The target was the head-tail adaptor protein from Phascolarctobacterium.

Target sequence: MNPGKLNKRIDLLESVWSGDGQGGRKQEWNLFRNVAAAVVQQAFSSAAIQGAESSLAITEITIRKIPVELTGWRVRYKNEIYEVLSCDNTAADRTILQCRKIVKR

Starting minibinder sequence: PSLMEFEEELDEFLKEFFEENPNGSPQEYYDAYQALMKQVEGSKAARELVKDVFFDYMYRFMIQRLGIDVPPDALDVEDLIEAFKKALQ

This is the structural model for those sequences.
């Protein structure tokens, strides 16, 4: 996989809290941007473990540098939702996200 | 201008463009895209930036303002234009 080649598109989803009209709060996920991305799944000796507990698989996503801290945001990719576990902005030209798919039951 | 300054200018321009032109045809939006691409034809980095940012604004415009579904495998502006034209049929 060439991590410098951004040949996929992803949605960046931002959490927004609003009132529910009854004195409580609800979380909504708003489309912030759609960006070009490189998407890399781990394919390693831990495949047996990841196969048994796919929710533990880590997806690495690289995008063009964005001046936003994305930890705790969500990504939508090919209609799958991912949680952003960490956001590395140390490189000058890119942001690297470590993500985990959110599995509905 | 530097690539960073160009990105900021492009971002502001496209935000305003779609806000001020909500009733364009697919071809009119494609023509605007091609005009921007011509302005940056001498710079690979600027061309890639225009492709990425224009896609973002048009994608969000189509979904949020027009209610048009975009296929999850769309990769470039031409794919967005195709989806837009199909939605008008």
């Amino acid at each position: 996989m060439n991590p410098g080649k951004l040949n996929k598109r992803i949605d960046l989803l931002e959490s927004v809290w609003s009132g529910d009209g009854q004195g409580g709060r609800k979380q909504e996920w708003n489309l912030f941007r759609n960006v070009a991305a490189a998407v890399v799944q781990q394919a390693f000796s831990s495949a047996a473990i990841q196969g048994a507990e796919s929710s533990l698989a880590i997806t690495e996503i690289t995008i063009r540098k964005i001046p936003v801290e994305l930890t705790g945001w969500r990504v939508r990719y090919k209609n799958e939702i991912y949680e952003v576990l960490s956001c590395d902005n140390t490189a000058a030209d890119r942001t690297i996200l470590q993500c985990r798919k959110i599995v509905k039951r | 201008p530097s690539l960073m300054e160009f990105e900021e200018e492009l971002d502001e321009f496209l935000k305003e463009f779609f806000e001020e032109n909500p009733n364009g045809s697919p071809q009119e939006y494609y023509d605007a895209y091609q005009a921007l691409m011509k302005q940056v034809e001498g710079s690979k980095a600027a061309r890639e930036l225009v492709k990425d940012v224009f896609f973002d604004y048009m994608y969000r415009f189509m979904i949020q303002r027009l209610g048009i579904d975009v296929p999850p495998d769309a990769l470039d502006v031409e794919d967005l234009i195709e989806a837009f034209k199909k939605a008008l049929q």

All structures and effects on binding described here were computed, with each verdict resting on a prediction of the interface and none on a measurement.

The first trial made the mutation Arg60His in the binder's third helix, where the arginine lay against target Leu31 and close to the like charge of target Arg33. In this binder, Arg60His sharply reduced predicted binding. The variant could not be placed on the target with confidence, so its contacts were unknown. Histidine should have eased any charge repulsion, but its short, rigid side chain may have been unable to cover Leu31.

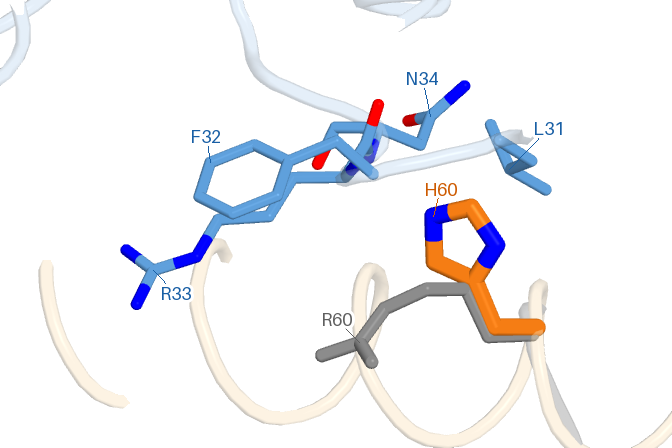
Arg60His overlaid on the earlier pose near target Leu31, Phe32, Arg33 and Asn34, with the old side chain gray, the new one orange and target residues blue. Only one of the repeated predictions is pictured each time, with dashes for its possible hydrogen bonds; only those that persist from model to model count as bonds in the text.

Trial 2 returned to the starting design, which remained the parent sequence (the best design so far), and made Tyr59Leu. This third-helix tyrosine hydrogen bonded to target Asp11 and rested against that residue, Leu31 and Asn34. What happened to predicted binding was that it went down steeply. No reliable binding arrangement emerged. Leucine is hydrophobic but has neither a hydroxyl nor a flat ring, and probably could not serve this partly polar patch.

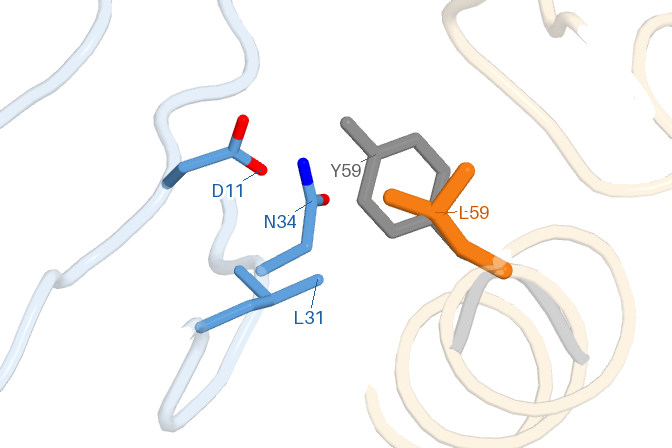
Tyr59Leu overlaid on the earlier pose, with target Asp11, Leu31 and Asn34.

Trial 3 tested Arg60Asn, again replacing the arginine beside target Leu31 and Arg33. In terms of predicted binding, the mutation made the binder far inferior to the parent sequence. The model settled on no trustworthy complex. Asparagine is short and polar, and it likely offered Leu31 little in place of the arginine's hydrocarbon stem.

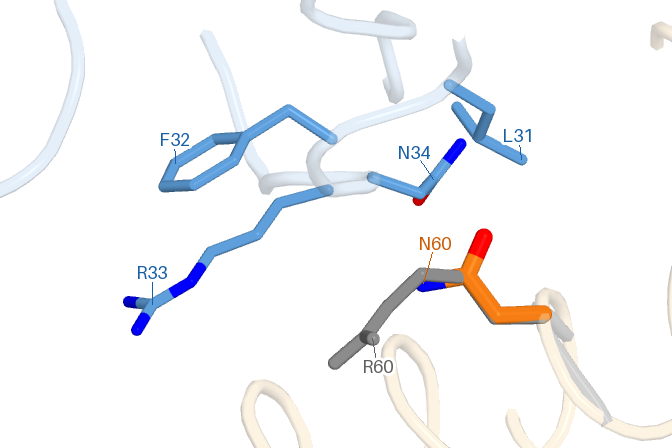
Arg60Asn overlaid on the earlier pose, with target Leu31, Phe32, Arg33 and Asn34.

Trial 4 combined Lys51Thr and Asp56Glu in the third helix. Binder Lys51 only grazed target Arg9, whereas Asp56 sat against target Arg33 and Asn34 and hydrogen bonded to the Asn34 backbone. Together, the mutations greatly weakened computed binding, and the binder's position became uncertain. Glutamate keeps the charge but carries it one carbon farther out, which could have spoiled the hydrogen bond, although the threonine may also have contributed.

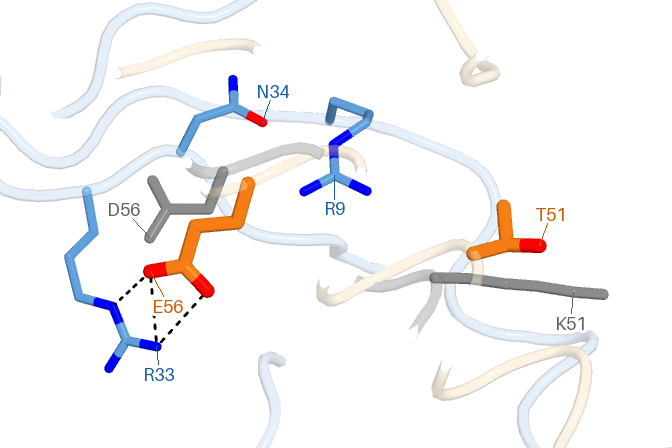
Asp56Glu and Lys51Thr, with target Arg9, Arg33 and Asn34.

Trial 5 paired Phe17Tyr, in the first helix, with Leu75Glu, in a loop. Binder Phe17 had no consistent contact with the target, and Leu75 brushed target Asn7, Lys8 and Arg9. Predicted binding went up, and the double mutant became the parent sequence. Tyr17 stayed clear of the target, while Glu75 lightly touched Asn7 and Arg9. An acid may have suited this positively charged neighborhood better than leucine did, but no new salt bridge appeared, and neither mutation was tested alone.

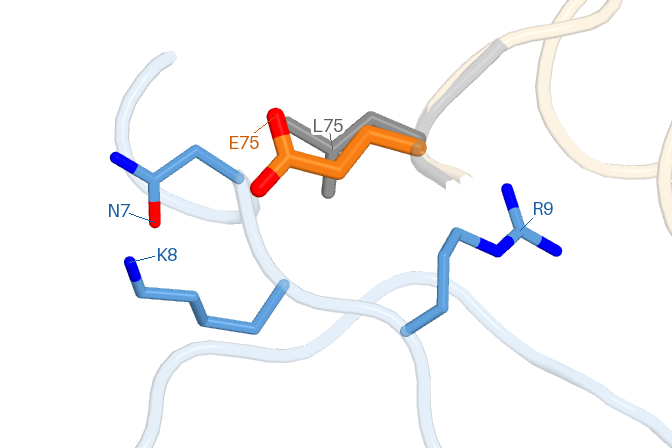
Leu75Glu, with target Asn7, Lys8 and Arg9.

Trial 6 introduced Asp52Glu and Arg60Lys. Binder Asp52, in the third helix, formed salt bridges with target Arg9 and Arg64, made backbone-involving hydrogen bonds with Arg9 and Ala36, and nestled against Ala36. Arg60 still lay on target Leu31. The pair left the binder far inferior to the parent sequence in predicted binding, with no dependable docked structure. Both mutations preserved charge, which suggested that length or shape mattered at one or both positions.

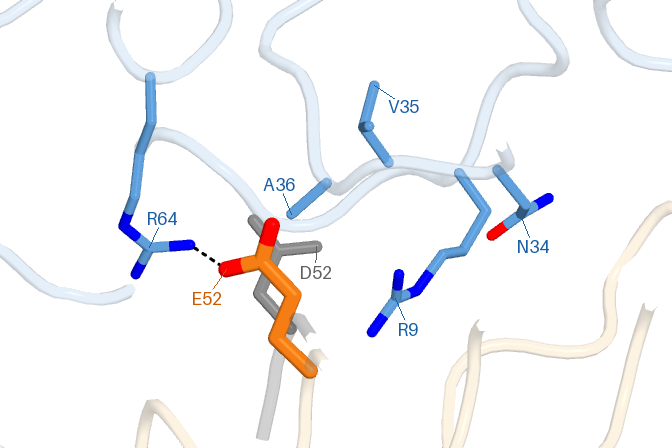
Asp52Glu, with target Arg9, Asn34, Val35, Ala36 and Arg64.

Trial 7 made Pro72Glu at a binder loop residue that leaned on target Asn79. In this binder, the mutation reduced predicted binding. Glu72 formed a hydrogen bond to Asn79 in place of the proline's packing. An exposed hydrogen bond competes with water and often gains little, while losing proline's rigid ring may have loosened the loop.

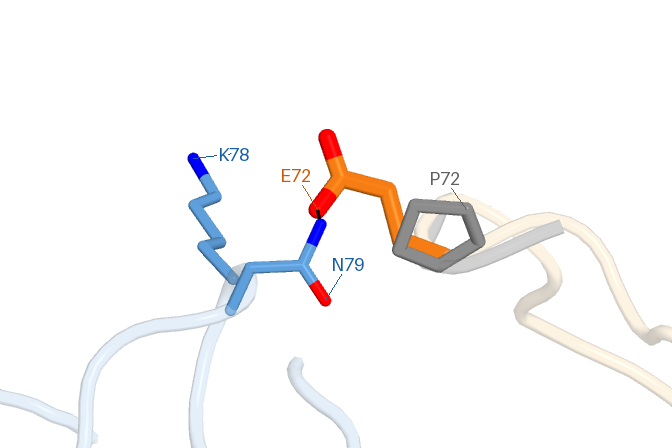
Pro72Glu, with target Lys78 and Asn79.

Trial 8 tested Phe55Leu in the third helix, where the phenylalanine ring was pressed against target Arg9 and Asn34. Computed binding fell a long way, and the variant had no well-defined position on the target. Aromatic faces can stack against the flat ends of arginine and asparagine side chains, and a smaller, branched leucine probably could not supply such a surface.

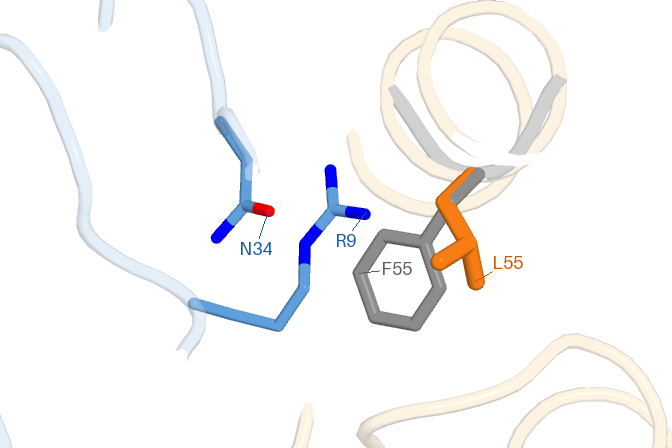
Phe55Leu overlaid on the earlier pose, with target Arg9 and Asn34.

Trial 9 combined Asp11Glu, in the binder's first helix, with Asp56Ser. In the parent sequence, binder Asp11 just reached target Arg33, while Asp56 contacted Arg33 and Asn34 and bonded to the latter's backbone. The resulting binder was predicted to be much inferior to the parent sequence.

Binder Glu11 made a salt bridge with target Arg33, and Arg60 gained a hydrogen bond to the backbone of target Phe32. Ser56 kept the Arg33 contact and the backbone hydrogen bond but no longer packed against Asn34, and binder Asp52 lost its backbone hydrogen bond with target Arg9. The losses at the center may have outweighed the gains nearby, though the effects of the two mutations could not be separated.

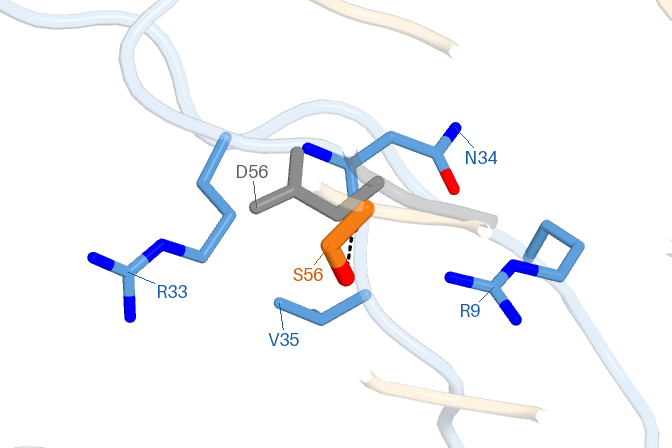
Asp56Ser, with target Arg9, Arg33, Asn34 and Val35.

Trial 10 made Asp56Tyr on its own, replacing the acid that lay against target Arg33 and Asn34. The mutation severely reduced modelled binding, and no credible complex was obtained. A large neutral ring was probably a poor fit where a compact carboxylate had approached the target's backbone beside a positive charge.

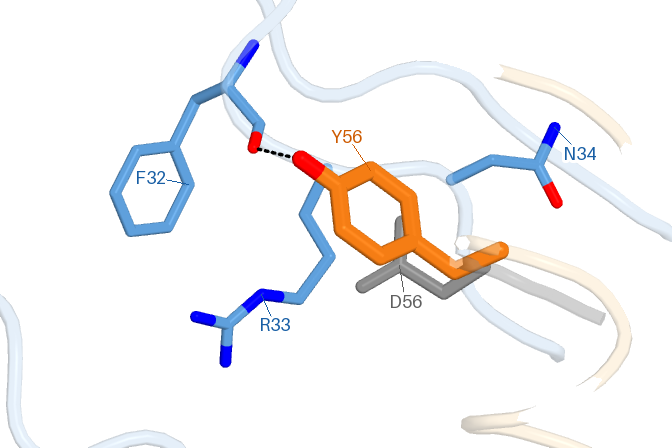
Asp56Tyr, with target Phe32, Arg33 and Asn34.

Trial 11 tested Leu49Ile in the third helix, where the leucine rested on target Arg64. What happened to predicted binding was that it rose, and this variant became the parent sequence. Ile49 touched Arg64 more lightly, and binder Glu7 formed a salt bridge with that arginine, a pairing also seen in the starting design. Moving the side-chain branch closer to the backbone may have given Arg64 room to turn toward the glutamate.

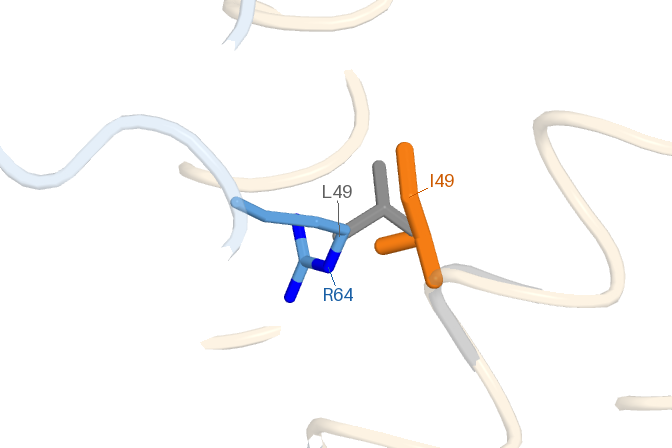
Leu49Ile, with target Arg64.

Trial 12 made Met4Phe at a first-helix position with no lasting target contact. In terms of predicted binding, the variant was about on par with the parent sequence, and the mutation was not kept. Phe4 also stayed off the target, so exchanging one hydrophobic side chain for another presumably left the interface undisturbed.

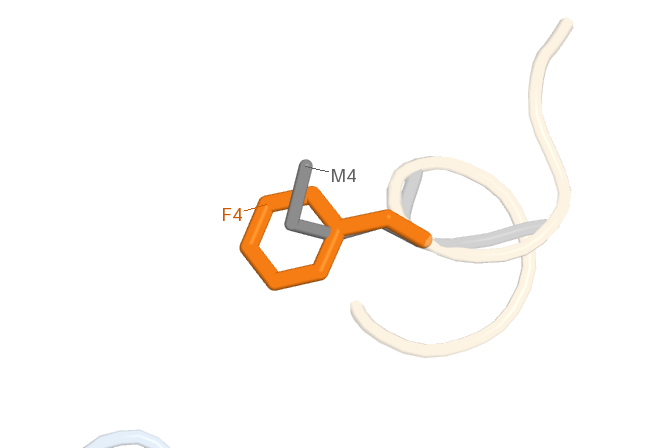
Met4Phe, with no target residue close enough to be drawn.

Trial 13 made Leu36Lys in the binder's second helix, at another position without a regular target contact. In this binder, Leu36Lys boosted predicted binding, and it was carried into the parent sequence. Lys36 did not engage the target either, so the contacts did not explain the gain. An indirect effect through the binder's own fold was one possibility.

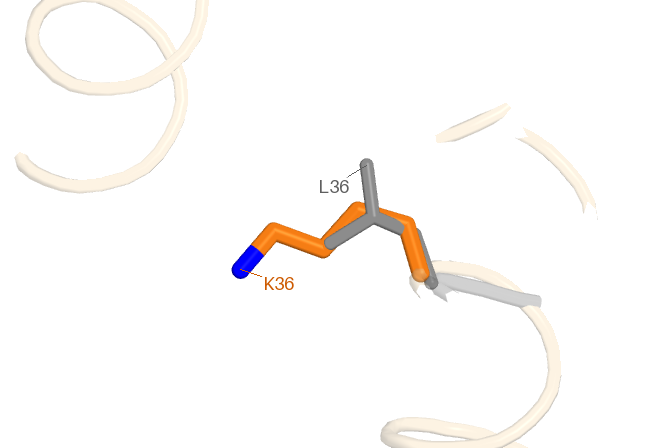
Leu36Lys, with no target residue close enough to be drawn.

Trial 14 tested Tyr59Asp, replacing the ring that spanned target Asp11, Leu31 and Asn34 and hydrogen bonded to the first of them. Expected binding dropped sharply, and the model could not say where the binder sat. Like leucine, aspartate lacked the tyrosine's ring and hydroxyl, and it would also have brought a negative charge toward target Asp11.

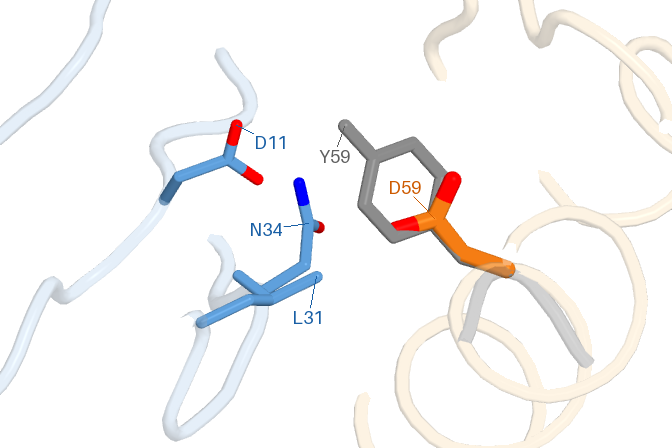
Tyr59Asp overlaid on the earlier pose, with target Asp11, Leu31 and Asn34.

Trial 15 made Asp56Trp at the position that met target Arg33 and the Asn34 backbone. The mutation made the binder far inferior to the parent sequence in computed binding, and its placement was unreliable. As with tyrosine, the likely causes were added bulk and the loss of a carboxylate that complemented this site.

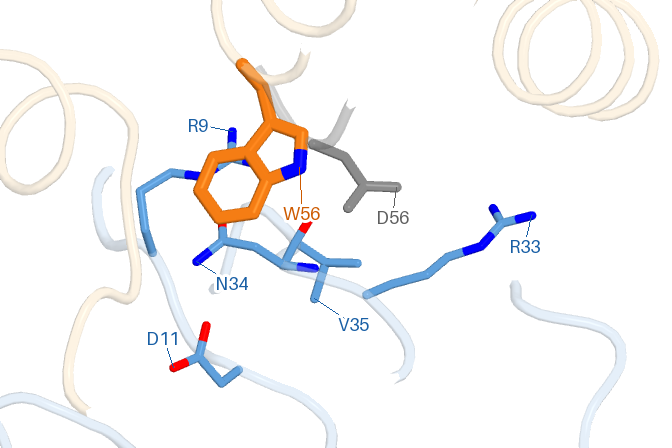
Asp56Trp overlaid on the earlier pose, with target Arg9, Asp11, Arg33, Asn34 and Val35.

Trial 16 introduced Arg60Pro where the arginine covered target Leu31 near Arg33. In this binder, the mutation greatly reduced predicted binding and left no convincing complex. Proline shared the short reach of histidine and asparagine. It also has no backbone amide hydrogen, so it may have distorted the helix that carried most of the interface.

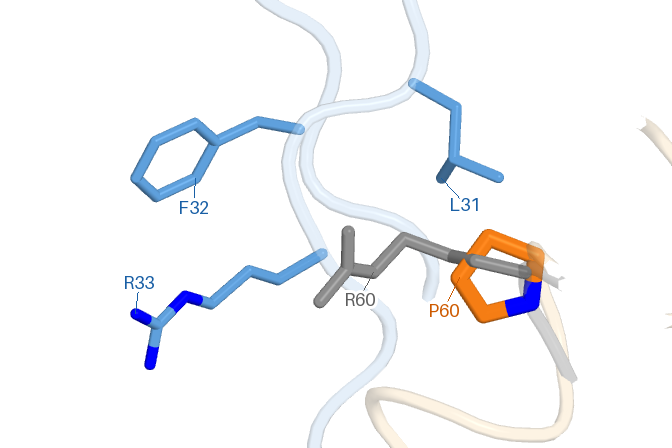
Arg60Pro overlaid on the earlier pose, with target Leu31, Phe32 and Arg33.

Trial 17 combined Asp56Gly and Tyr59Lys, replacing the binder residues that hydrogen bonded to the target's Asn34 backbone and Asp11, respectively. Predicted binding went far down, and no binding mode could be assigned with confidence. Lysine could in principle have paired with target Asp11, but it lacked the tyrosine's broad face, while glycine removed a side chain and tends to weaken helices. Either mutation could have been responsible.

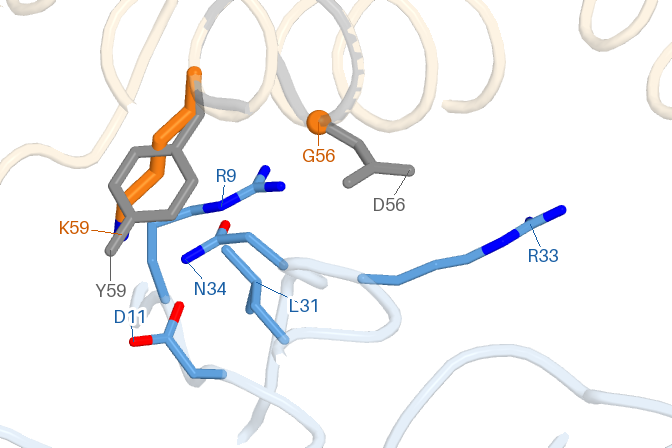
Tyr59Lys and Asp56Gly overlaid on the earlier pose, with target Arg9, Asp11, Leu31, Arg33 and Asn34.

The best design overall was the one from trial 13, carrying Phe17Tyr, Leu36Lys, Leu49Ile and Leu75Glu. It was predicted to bind far better than the starting design, through a confidently modelled interface that retained the original core contacts.

Final sequence: PSLMEFEEELDEFLKEYFEENPNGSPQEYYDAYQAKMKQVEGSKAAREIVKDVFFDYMYRFMIQRLGIDVPPDAEDVEDLIEAFKKALQ

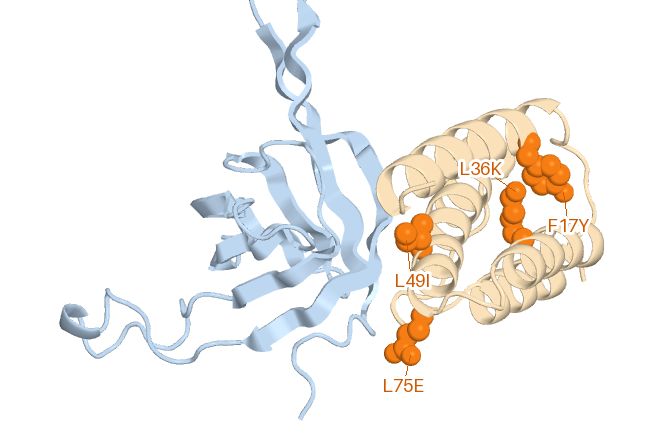
The whole final complex, with the target pale blue, the binder pale orange and the side chains that differ from the start as orange spheres.

For this target, the predictions favored a binder helix laid against an arginine-rich surface of strands, with positions 52, 55, 56, 59 and 60 carrying the interface. They favored short acids at 52, to bridge target Arg9 and Arg64, and at 56, to meet target Arg33 and the Asn34 backbone, although position 52 was only changed as part of a pair. Aromatic rings were preferred at 55, against target Arg9 and Asn34, and at 59, where tyrosine covered target Leu31 and bonded to target Asp11. Arginine was preferred at 60 despite the like charge nearby. Around this core, binder Glu7 and Asp11 paired with target Arg64 and Arg33, and isoleucine at 49 lay against Arg64.

The predictions argued against bulky rings at 56, leucine at 55, leucine or aspartate at 59, shorter side chains at 60, and trading the loop proline at 72 for glutamate. Even charge-preserving pairs of mutations that reached the core fared poorly. The predicted gains all came from the rim of the interface or from positions away from it, with the five central residues left intact.